Scientist: The surface this binder covers is a helical patch on the ribonuclease VapC from Pseudomonadota, where hydrophobic side chains lie among glutamates. The binder is a 93-residue minibinder.

The target sequence is: MVVVDTCGWIEWLIDGALAENFKPWLADTEQLLVPTSIQFELYKWVKRERGEVAALETVAWTEQGKVIALDSNIALLAADLALHYRLSFADAIIYASARQHGAELITADDHFEGLDCVTFFRYTGK

The starting binder is: MSLVKKLKLSKAEKEFVKYLEKELGEKEADDFLDGFFEKYPGEDFFSGKFDIKTYIEALFEFLASQKEMSLEKKKKVAAGIINLQKELKKEKQ

A model of the two together, with the target as the first chain:
């Protein structure tokens, strides 16, 4: 089971520098977990940058995975992780969602670099 | 009788109609599909003379234009459109 962070979805959508690194996990929808907080970030970003048609299509792709809501258990775990790792609210919810489900977090966000159960991809070009 | 029920539908399209009836109810599903085929006449979509990409893009465009449909319902319909796309690709093979 994996959670692909918002940055990874966006890399895939824009065919960015790391798109090929994220594509294998996004293609395997049976192993894909989607926190609703990632749906929020994707819908907002895609709607702003490409309009409602593209935003609805993107949400439809996220629905091919298993959507996981922010429940009390994830919220409390996220609070502990935010205190321990100094994560933002959004980052802590994503990480807690992965941890609660025993999933690997796949990301290019360096706030997660070096944390347990994280696969981190670094942009090589500056 | 609604317009969509007069069309020759593939297996994938029949399943999409059933899905919409389940998620929206029969009346709203018929209204959506009839509105779609009024705006996008079906002779180019159901004859096998158009590509799946154009069909799916038209469905998403029409869905986005539905002012009376809640975002919750739009999300359900959008998921159904992606499943329709997958099933249409299988039928073409």
């Amino acid at each position: 089971m994996v959670v692909v962070d918002t940055c990874g979805w966006i890399e895939w959508l824009i065919d960015g520098a790391l798109a090929e690194n994220f594509k294998p996990w996004l293609a395997d929808t049976e192993q894909l977990l989607v926190p609703t907080s990632i749906q929020f970030e994707l819908y907002k970003w895609v709607k702003r940058e490409r309009g409602e048609v593209a935003a609805l299509e993107t949400v439809a792709w996220t629905e091919q995975g298993k959507v996981i809501a922010l429940d009390s258990n994830i919220a409390l775990l996220a609070a502990d992780l935010a205190l321990h790792y100094r994560l933002s609210f959004a980052d802590a919810i994503i990480y807690a969602s992965a941890r609660q489900h025993g999933a690997e977090l796949i990301t290019a966000d360096d706030h997660f670099e070096g944390l347990d159960c994280v696969t981190f991809f670094r942009y090589t070009g500056k | 009788m609604s317009l969509v029920k007069k069309l020759k539908l593939s297996k994938a399209e029949k399943e999409f109609v059933k899905y919409l009836e389940k998620e929206l109810g029969e009346k709203e599903a018929d209204d959506f599909l009839d509105g779609f085929f009024e705006k996008y006449p079906g002779e180019d979509f159901f004859s096998g003379k158009f590509d799946i990409k154009t069909y799916i893009e038209a469905l998403f465009e029409f869905l986005a234009s539905q002012k009376e449909m809640s975002l919750e319902k739009k999300k359900k319909v959008a998921a159904g459109i992606i499943n329709l796309q997958k099933e249409l690709k299988k039928e073409k093979q």

How do they meet?

Colleague: Every structure and binding outcome here is computed, not measured. From the binder's fourth helix, Phe60, Leu63 and Ala64 cover the target's Glu52, Val53, Leu56 and Glu57. The fifth helix extends the interface to the target's Tyr43, Val59, Ala60, Trp61 and Gln64, and forms salt bridges with its Glu52 and Glu63. Each candidate makes replacements in the template, meaning the best binder so far.

Scientist: In helix 4, binder Phe60 rests against target Leu56 and Glu57, and binder Ala64 against target Glu52 and Val53. Do p.Phe60Tyr and p.Ala64Lys reduce affinity?

Colleague: Yes, predicted affinity falls sharply, so the template stays. No reliable bound arrangement emerges. A buried hydroxyl or a long lysine in alanine's place could spoil the fit, but their effects can't be separated.

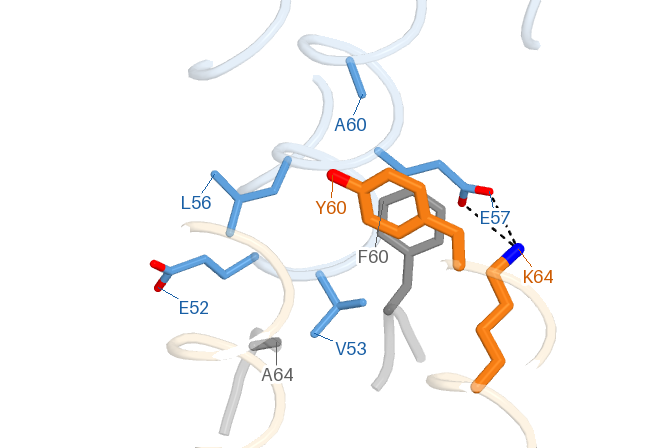
Replacements p.Phe60Tyr and p.Ala64Lys, with old side chains gray, new ones orange, and target Glu52, Val53, Leu56, Glu57 and Ala60 blue. Each close-up shows one of several predicted models, with close polar atoms joined by dashes; some don't hold up in repeat predictions, and the text doesn't count them.

Scientist: Binder Gly35, in helix 2, has no stable target contact. How should p.Gly35Lys rank against the template?

Colleague: About level in predicted binding, and it isn't kept. The lysine doesn't engage the target either, which probably explains this, although binder Ala79 now meets target Glu63.

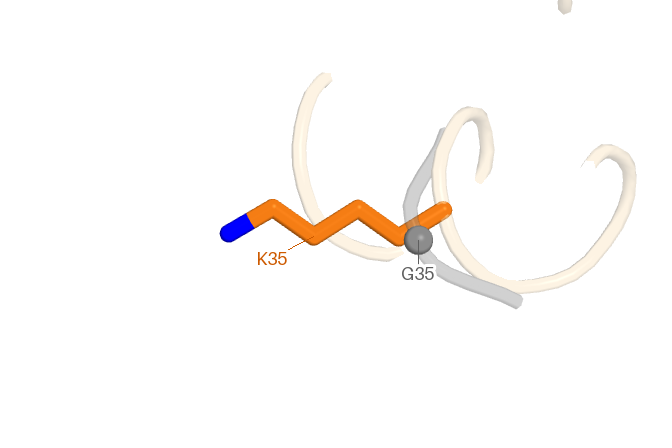
Replacement p.Gly35Lys, with no target residue near enough to draw.

Scientist: In helix 5, binder Lys74 pairs with target Glu52 and touches Leu56, while binder Lys75 pairs with target Glu63 and touches Val59. Should p.Lys74Glu and p.Lys75Met go into affinity maturation, along with p.Ala64Phe beside target Glu52 and Val53?

Colleague: No, together they are predicted to undermine binding severely, leaving no dependable docking. Plausibly, losing the positive charges facing glutamates and crowding the alanine site both hurt.

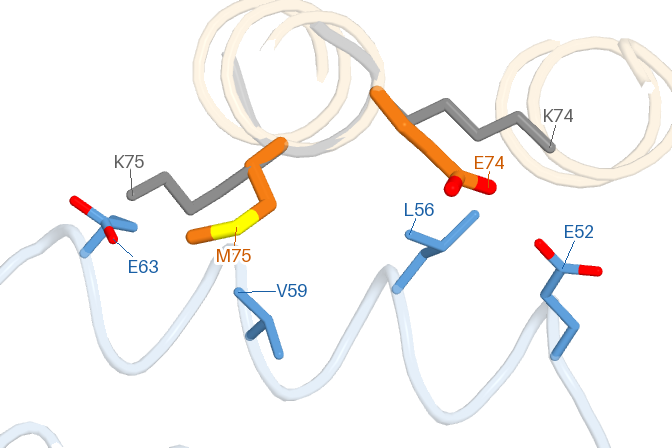
Replacements p.Lys75Met and p.Lys74Glu, overlaid on the template's pose beside target Glu52, Leu56, Val59 and Glu63.

Scientist: Binder Ile82, in helix 5, lies against target Ala60, Trp61 and Gln64. Would I regret ordering p.Ile82Phe?

Colleague: No, it improves predicted binding and becomes the template. Phenylalanine meets the same residues, and its broad ring probably covers them more fully. Meanwhile, target Leu56 gains contact with binder Ala78 and loses it with binder Lys74.

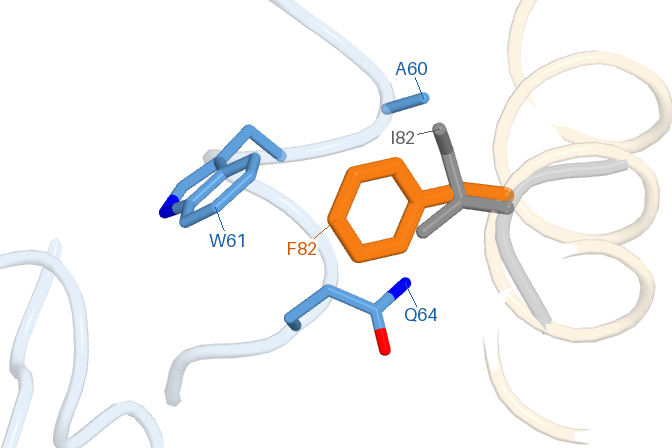
Replacement p.Ile82Phe beside target Ala60, Trp61 and Gln64.

Scientist: Take p.Phe50Tyr in a loop, with p.Lys73Asn, p.Lys75Arg and p.Gln85Met in helix 5. Only binder Lys75 engages the target, at Val59 and Glu63. Does this set reduce affinity?

Colleague: No, computed affinity increases, and all four enter the template. Binder Arg75 keeps the salt bridge to target Glu63, though not the Val59 contact, and the others stay out of contact. Arginine's broad charged group may suit that glutamate, but no replacement can take the credit alone.

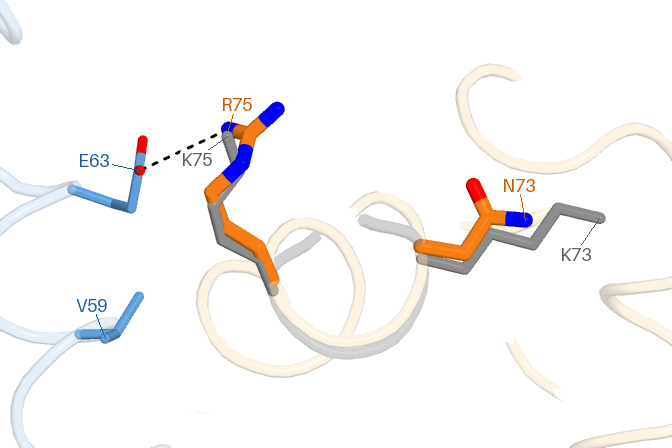
Replacements p.Lys75Arg and p.Lys73Asn, with target Val59 and Glu63.

Scientist: How should p.Ala64Arg alone rank, given that this binder alanine sits against target Glu52 and Val53?

Colleague: Far below the template in predicted binding, so alanine stays. The binder docks differently, with its arginine forming a salt bridge to target Glu57. I infer that the original arrangement has no room for a long side chain, and the new bridge doesn't compensate.

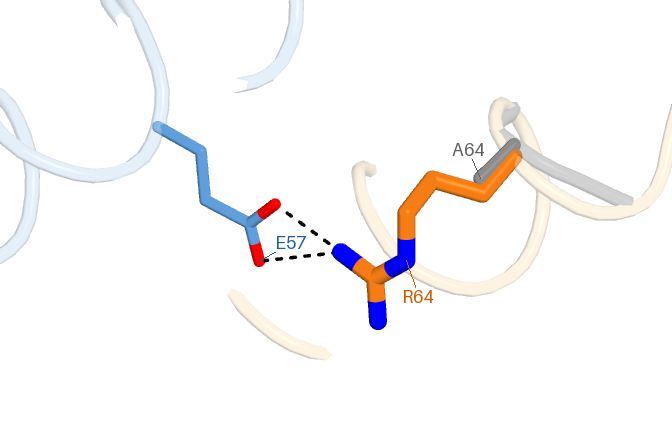
Replacement p.Ala64Arg with target Glu57, the old binder overlaid on the new pose.

Scientist: Should p.Leu24Ile in helix 1, p.Lys53Glu in helix 4 and p.Glu68Asp in a loop go into maturation? None of the old residues consistently touches the target.

Colleague: Yes, they boost modelled binding and join the template. The new residues make no lasting contact either, and binder Glu57 now lies near the target's own Glu57, a normally unfavorable pairing. The contacts don't explain this gain.

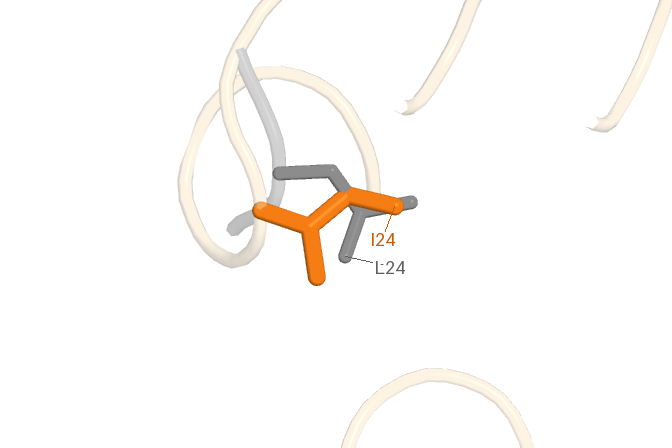
Replacement p.Leu24Ile, with no target residue in drawing range.

Scientist: Would I regret ordering p.Ser2Lys and p.Lys49Asn in loops, plus p.Lys92Arg in helix 5? All three sites are off the interface.

Colleague: Not really; predicted binding is about unchanged, and the template stays. The new side chains also remain off the interface, which is probably why.

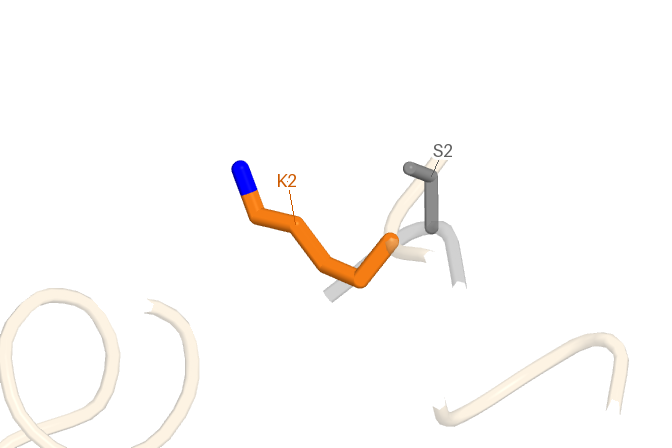
Replacement p.Ser2Lys, with no target residue close enough to show.

Scientist: Binder Lys6, in a loop, and Phe46, in helix 3, lack stable target contacts. Do p.Lys6Ser and p.Phe46Tyr reduce affinity?

Colleague: No, computed affinity seems steady, and neither is carried forward. Neither new residue engages the target, so the interface presumably feels little difference.

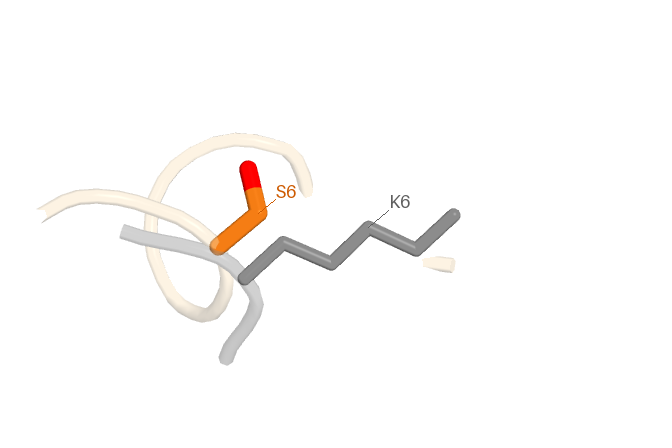
Replacement p.Lys6Ser, with no target residue near enough to appear.

Scientist: Binder Glu57, in helix 4, sits near the like charge of target Glu57. How should p.Glu57Gln rank?

Colleague: Level with the template in predicted binding, so glutamate stays. Glutamine only grazes target Val53 and Glu57. Since removing the charge brings no clear gain, that repulsion probably costs little.

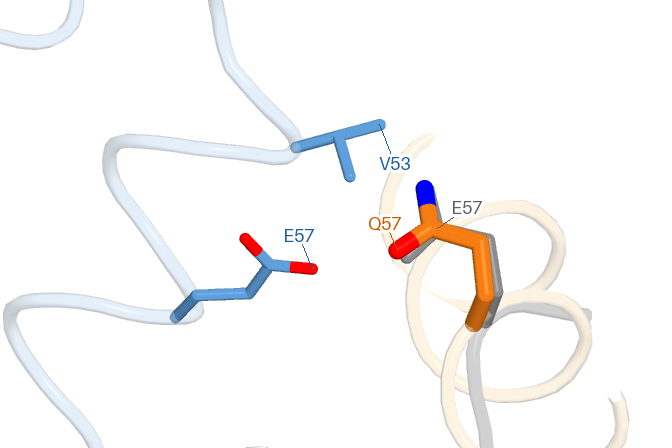
Replacement p.Glu57Gln beside target Val53 and Glu57.

Scientist: Should p.Glu57Asp, at that same site, go into maturation with p.Glu61Arg and p.Asn83Asp? Binder Glu61, in helix 4, brushes target Val53, and binder Asn83, in helix 5, hydrogen-bonds to target Gln64 in this template.

Colleague: No, the set is predicted to weaken binding and is dropped. The like-charge pairing, the light touch and the hydrogen bond all persist, so the contacts offer no clear explanation.

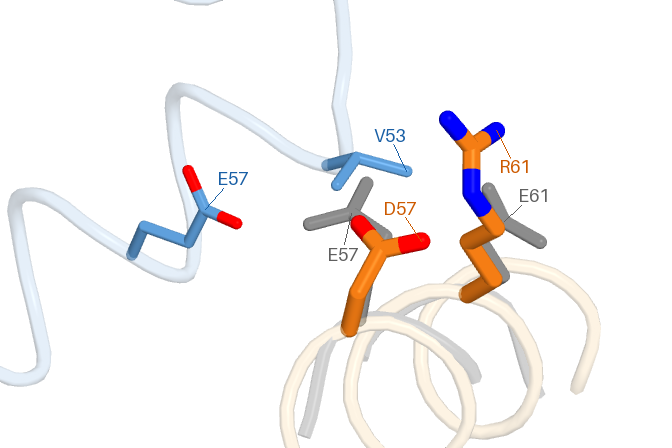
Replacements p.Glu57Asp and p.Glu61Arg, with target Val53 and Glu57.

Scientist: Would I regret combining p.Glu61Arg, p.Leu63Glu and p.Phe82Pro? Binder Glu61 skims target Val53, binder Leu63 leans on target Leu56, and binder Phe82 covers target Ala60, Trp61 and Gln64.

Colleague: Probably; predicted binding gets much worse, and the template stands. The binder finds no convincing placement. Proline removes the ring and may distort helix 5, while glutamate puts a charge against a leucine; either could be responsible.

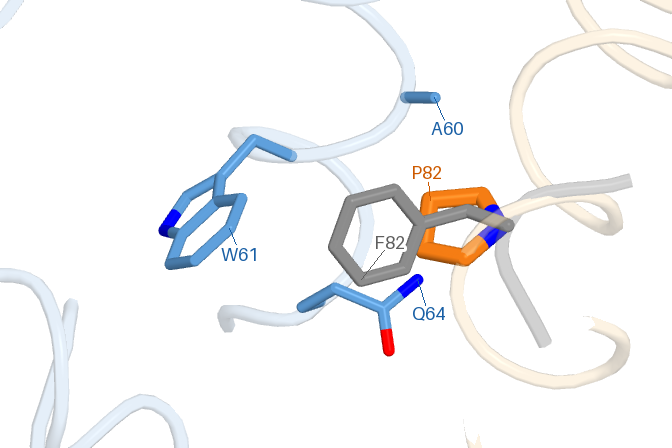
Replacement p.Phe82Pro, overlaid on the template's pose beside target Ala60, Trp61 and Gln64.

Scientist: Do p.Arg75Ile and p.Phe82Asn reduce affinity? They replace the binder's partner for target Glu63 and its ring over target Ala60, Trp61 and Gln64.

Colleague: Yes, expected affinity decreases, so neither is kept. Isoleucine touches target Val59 and Glu63 without a salt bridge, and asparagine hardly reaches the ring's former neighbors. Binder Asn83 also loses its hydrogen bond to target Gln64. Lost charge pairing and thinner hydrophobic cover may both contribute.

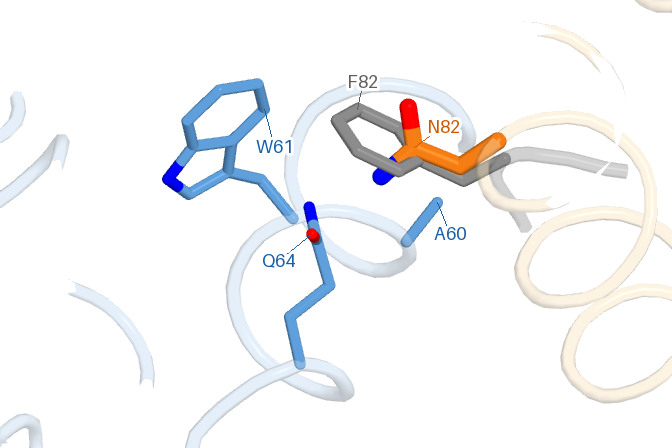
Replacement p.Phe82Asn beside target Ala60, Trp61 and Gln64.

Scientist: How should p.Lys5Ser in a loop with p.Lys92Arg in helix 5 rank? Neither lysine holds a target contact.

Colleague: Level with the template in computed binding, and they aren't adopted. The new residues hold no contact either, so these sites likely matter little here.

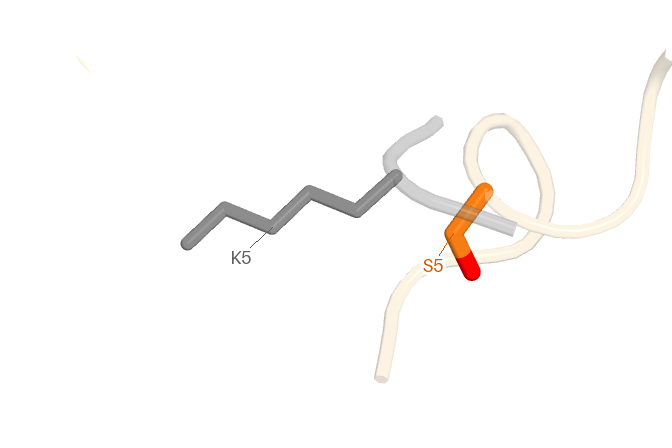
Replacement p.Lys5Ser, with no target residue within drawing distance.

Scientist: Binder Phe60 now lies against target Leu56, Glu57 and Ala60, binder Glu61 brushes target Val53, and binder Lys74 pairs with target Glu52. Should p.Phe60Ala, p.Glu61Pro and p.Lys74Asp go into maturation?

Colleague: No, they badly undermine predicted binding, and no trustworthy complex forms. Possible causes are a cavity where the ring sat, a proline disturbing helix 4, and an acid facing target Glu52.

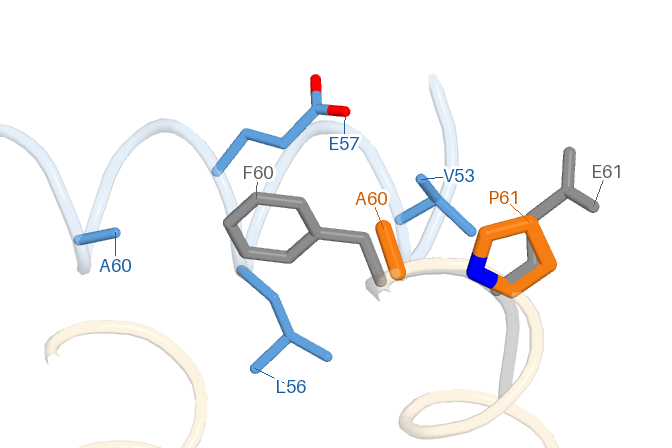
Replacements p.Phe60Ala and p.Glu61Pro, overlaid on the template's pose with target Val53, Leu56, Glu57 and Ala60.

Scientist: Would I regret ordering p.Leu63Tyr, p.Ala64Leu, p.Arg75His and p.Phe82Ile? On the target, the old leucine meets Leu56, the alanine Glu52 and Val53, the arginine Glu63, and the phenylalanine the patch around Trp61.

Colleague: Probably; modelled binding is far worse, so the template is unchanged. The docking becomes uncertain. Extra bulk may crowd helix 4, histidine is a less dependable positive charge, and isoleucine undoes an earlier gain.

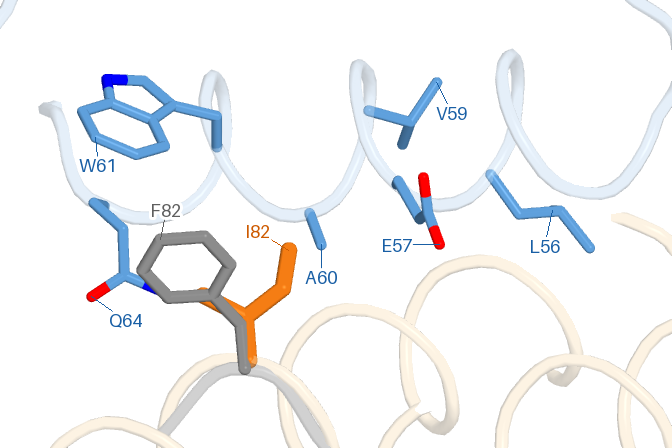
Replacement p.Phe82Ile, overlaid on the template's pose with target residues including Ala60, Trp61 and Gln64.

Scientist: Do p.Ala64Tyr, p.Arg75Trp, p.Asn83Tyr and p.Lys86His reduce affinity? The alanine abuts target Glu52 and Val53, the arginine pairs with target Glu63, and binder Asn83 and Lys86, in helix 5, hydrogen-bond to target Gln64.

Colleague: Yes, predicted affinity drops steeply, and none is kept. Without a credible bound structure, I can only suggest that the rings crowd the interface and displace polar partners.

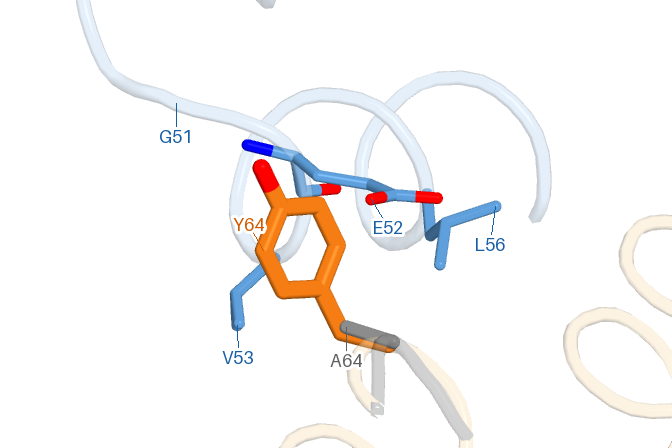
Replacement p.Ala64Tyr, overlaid on the template's pose beside target Gly51, Glu52, Val53 and Leu56.

Scientist: Binder Ser2, in a loop, and Glu72, in helix 5, have no persistent target contact. How should p.Ser2Lys with p.Glu72Asn rank?

Colleague: Above the template in predicted binding, so both are adopted. Neither new residue engages the target, but binder Leu71 regains its starting contact with target Tyr43. A less negative binder might suit this acidic patch. Still, p.Ser2Lys also appears in a candidate that ranks level, and p.Glu72Asn is never tried alone, so the cause is unsettled.

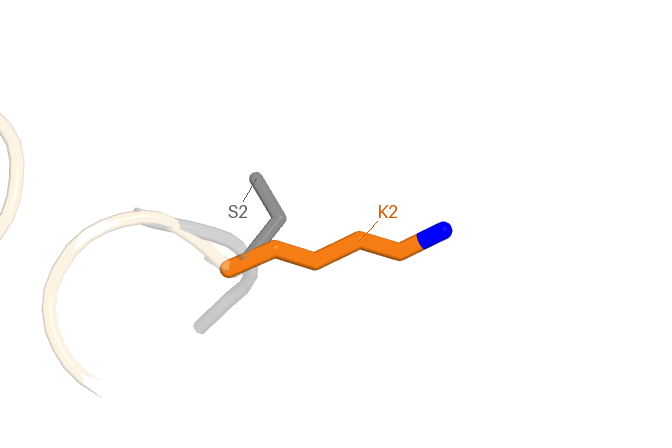
Replacement p.Ser2Lys, with no target residue near enough to include.

Scientist: Which design is best overall?

Colleague: That one, with predicted binding far better than the start and a confidently modelled interface. It carries p.Ser2Lys, p.Leu24Ile, p.Phe50Tyr, p.Lys53Glu, p.Glu68Asp, p.Glu72Asn, p.Lys73Asn, p.Lys75Arg, p.Ile82Phe and p.Gln85Met.

Its sequence is: MKLVKKLKLSKAEKEFVKYLEKEIGEKEADDFLDGFFEKYPGEDFFSGKYDIETYIEALFEFLASQKDMSLNNKRKVAAGIFNLMKELKKEKQ

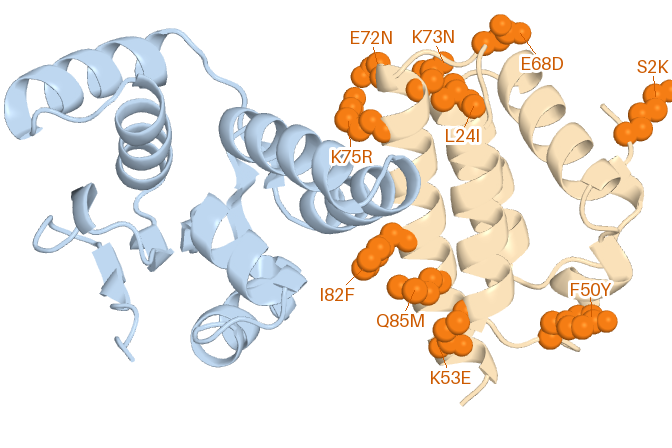
The whole final complex, with the target pale blue, the binder pale orange, and side chains that differ from the start as orange spheres.

Scientist: So what does this target want from a binder?

Colleague: The predictions favor a closely fitted hydrophobic center. The binder's Phe60, Leu63 and Ala78 gather around target Leu56, and binder Leu71 reaches target Tyr43. The clearest evidence comes from single replacements: binder position 82 does better with phenylalanine than isoleucine against target Ala60, Trp61 and Gln64, and binder position 64 does far better with alanine than arginine. Every candidate that enlarges that alanine fares much worse, though the others carry additional replacements.

They also favor positive side chains facing the target's acids, with binder Lys74 at target Glu52 and binder Arg75 at target Glu63, although that evidence comes from combined replacements. With the same caution, they argue against prolines in the interface helices, acids at binder positions 63 and 74, and small side chains in place of binder Phe60 or Phe82. Replacements away from the interface are tolerated and sometimes improve predicted binding, so that is where to explore while keeping the rings, the small Ala64 and the salt bridges of the binder in place.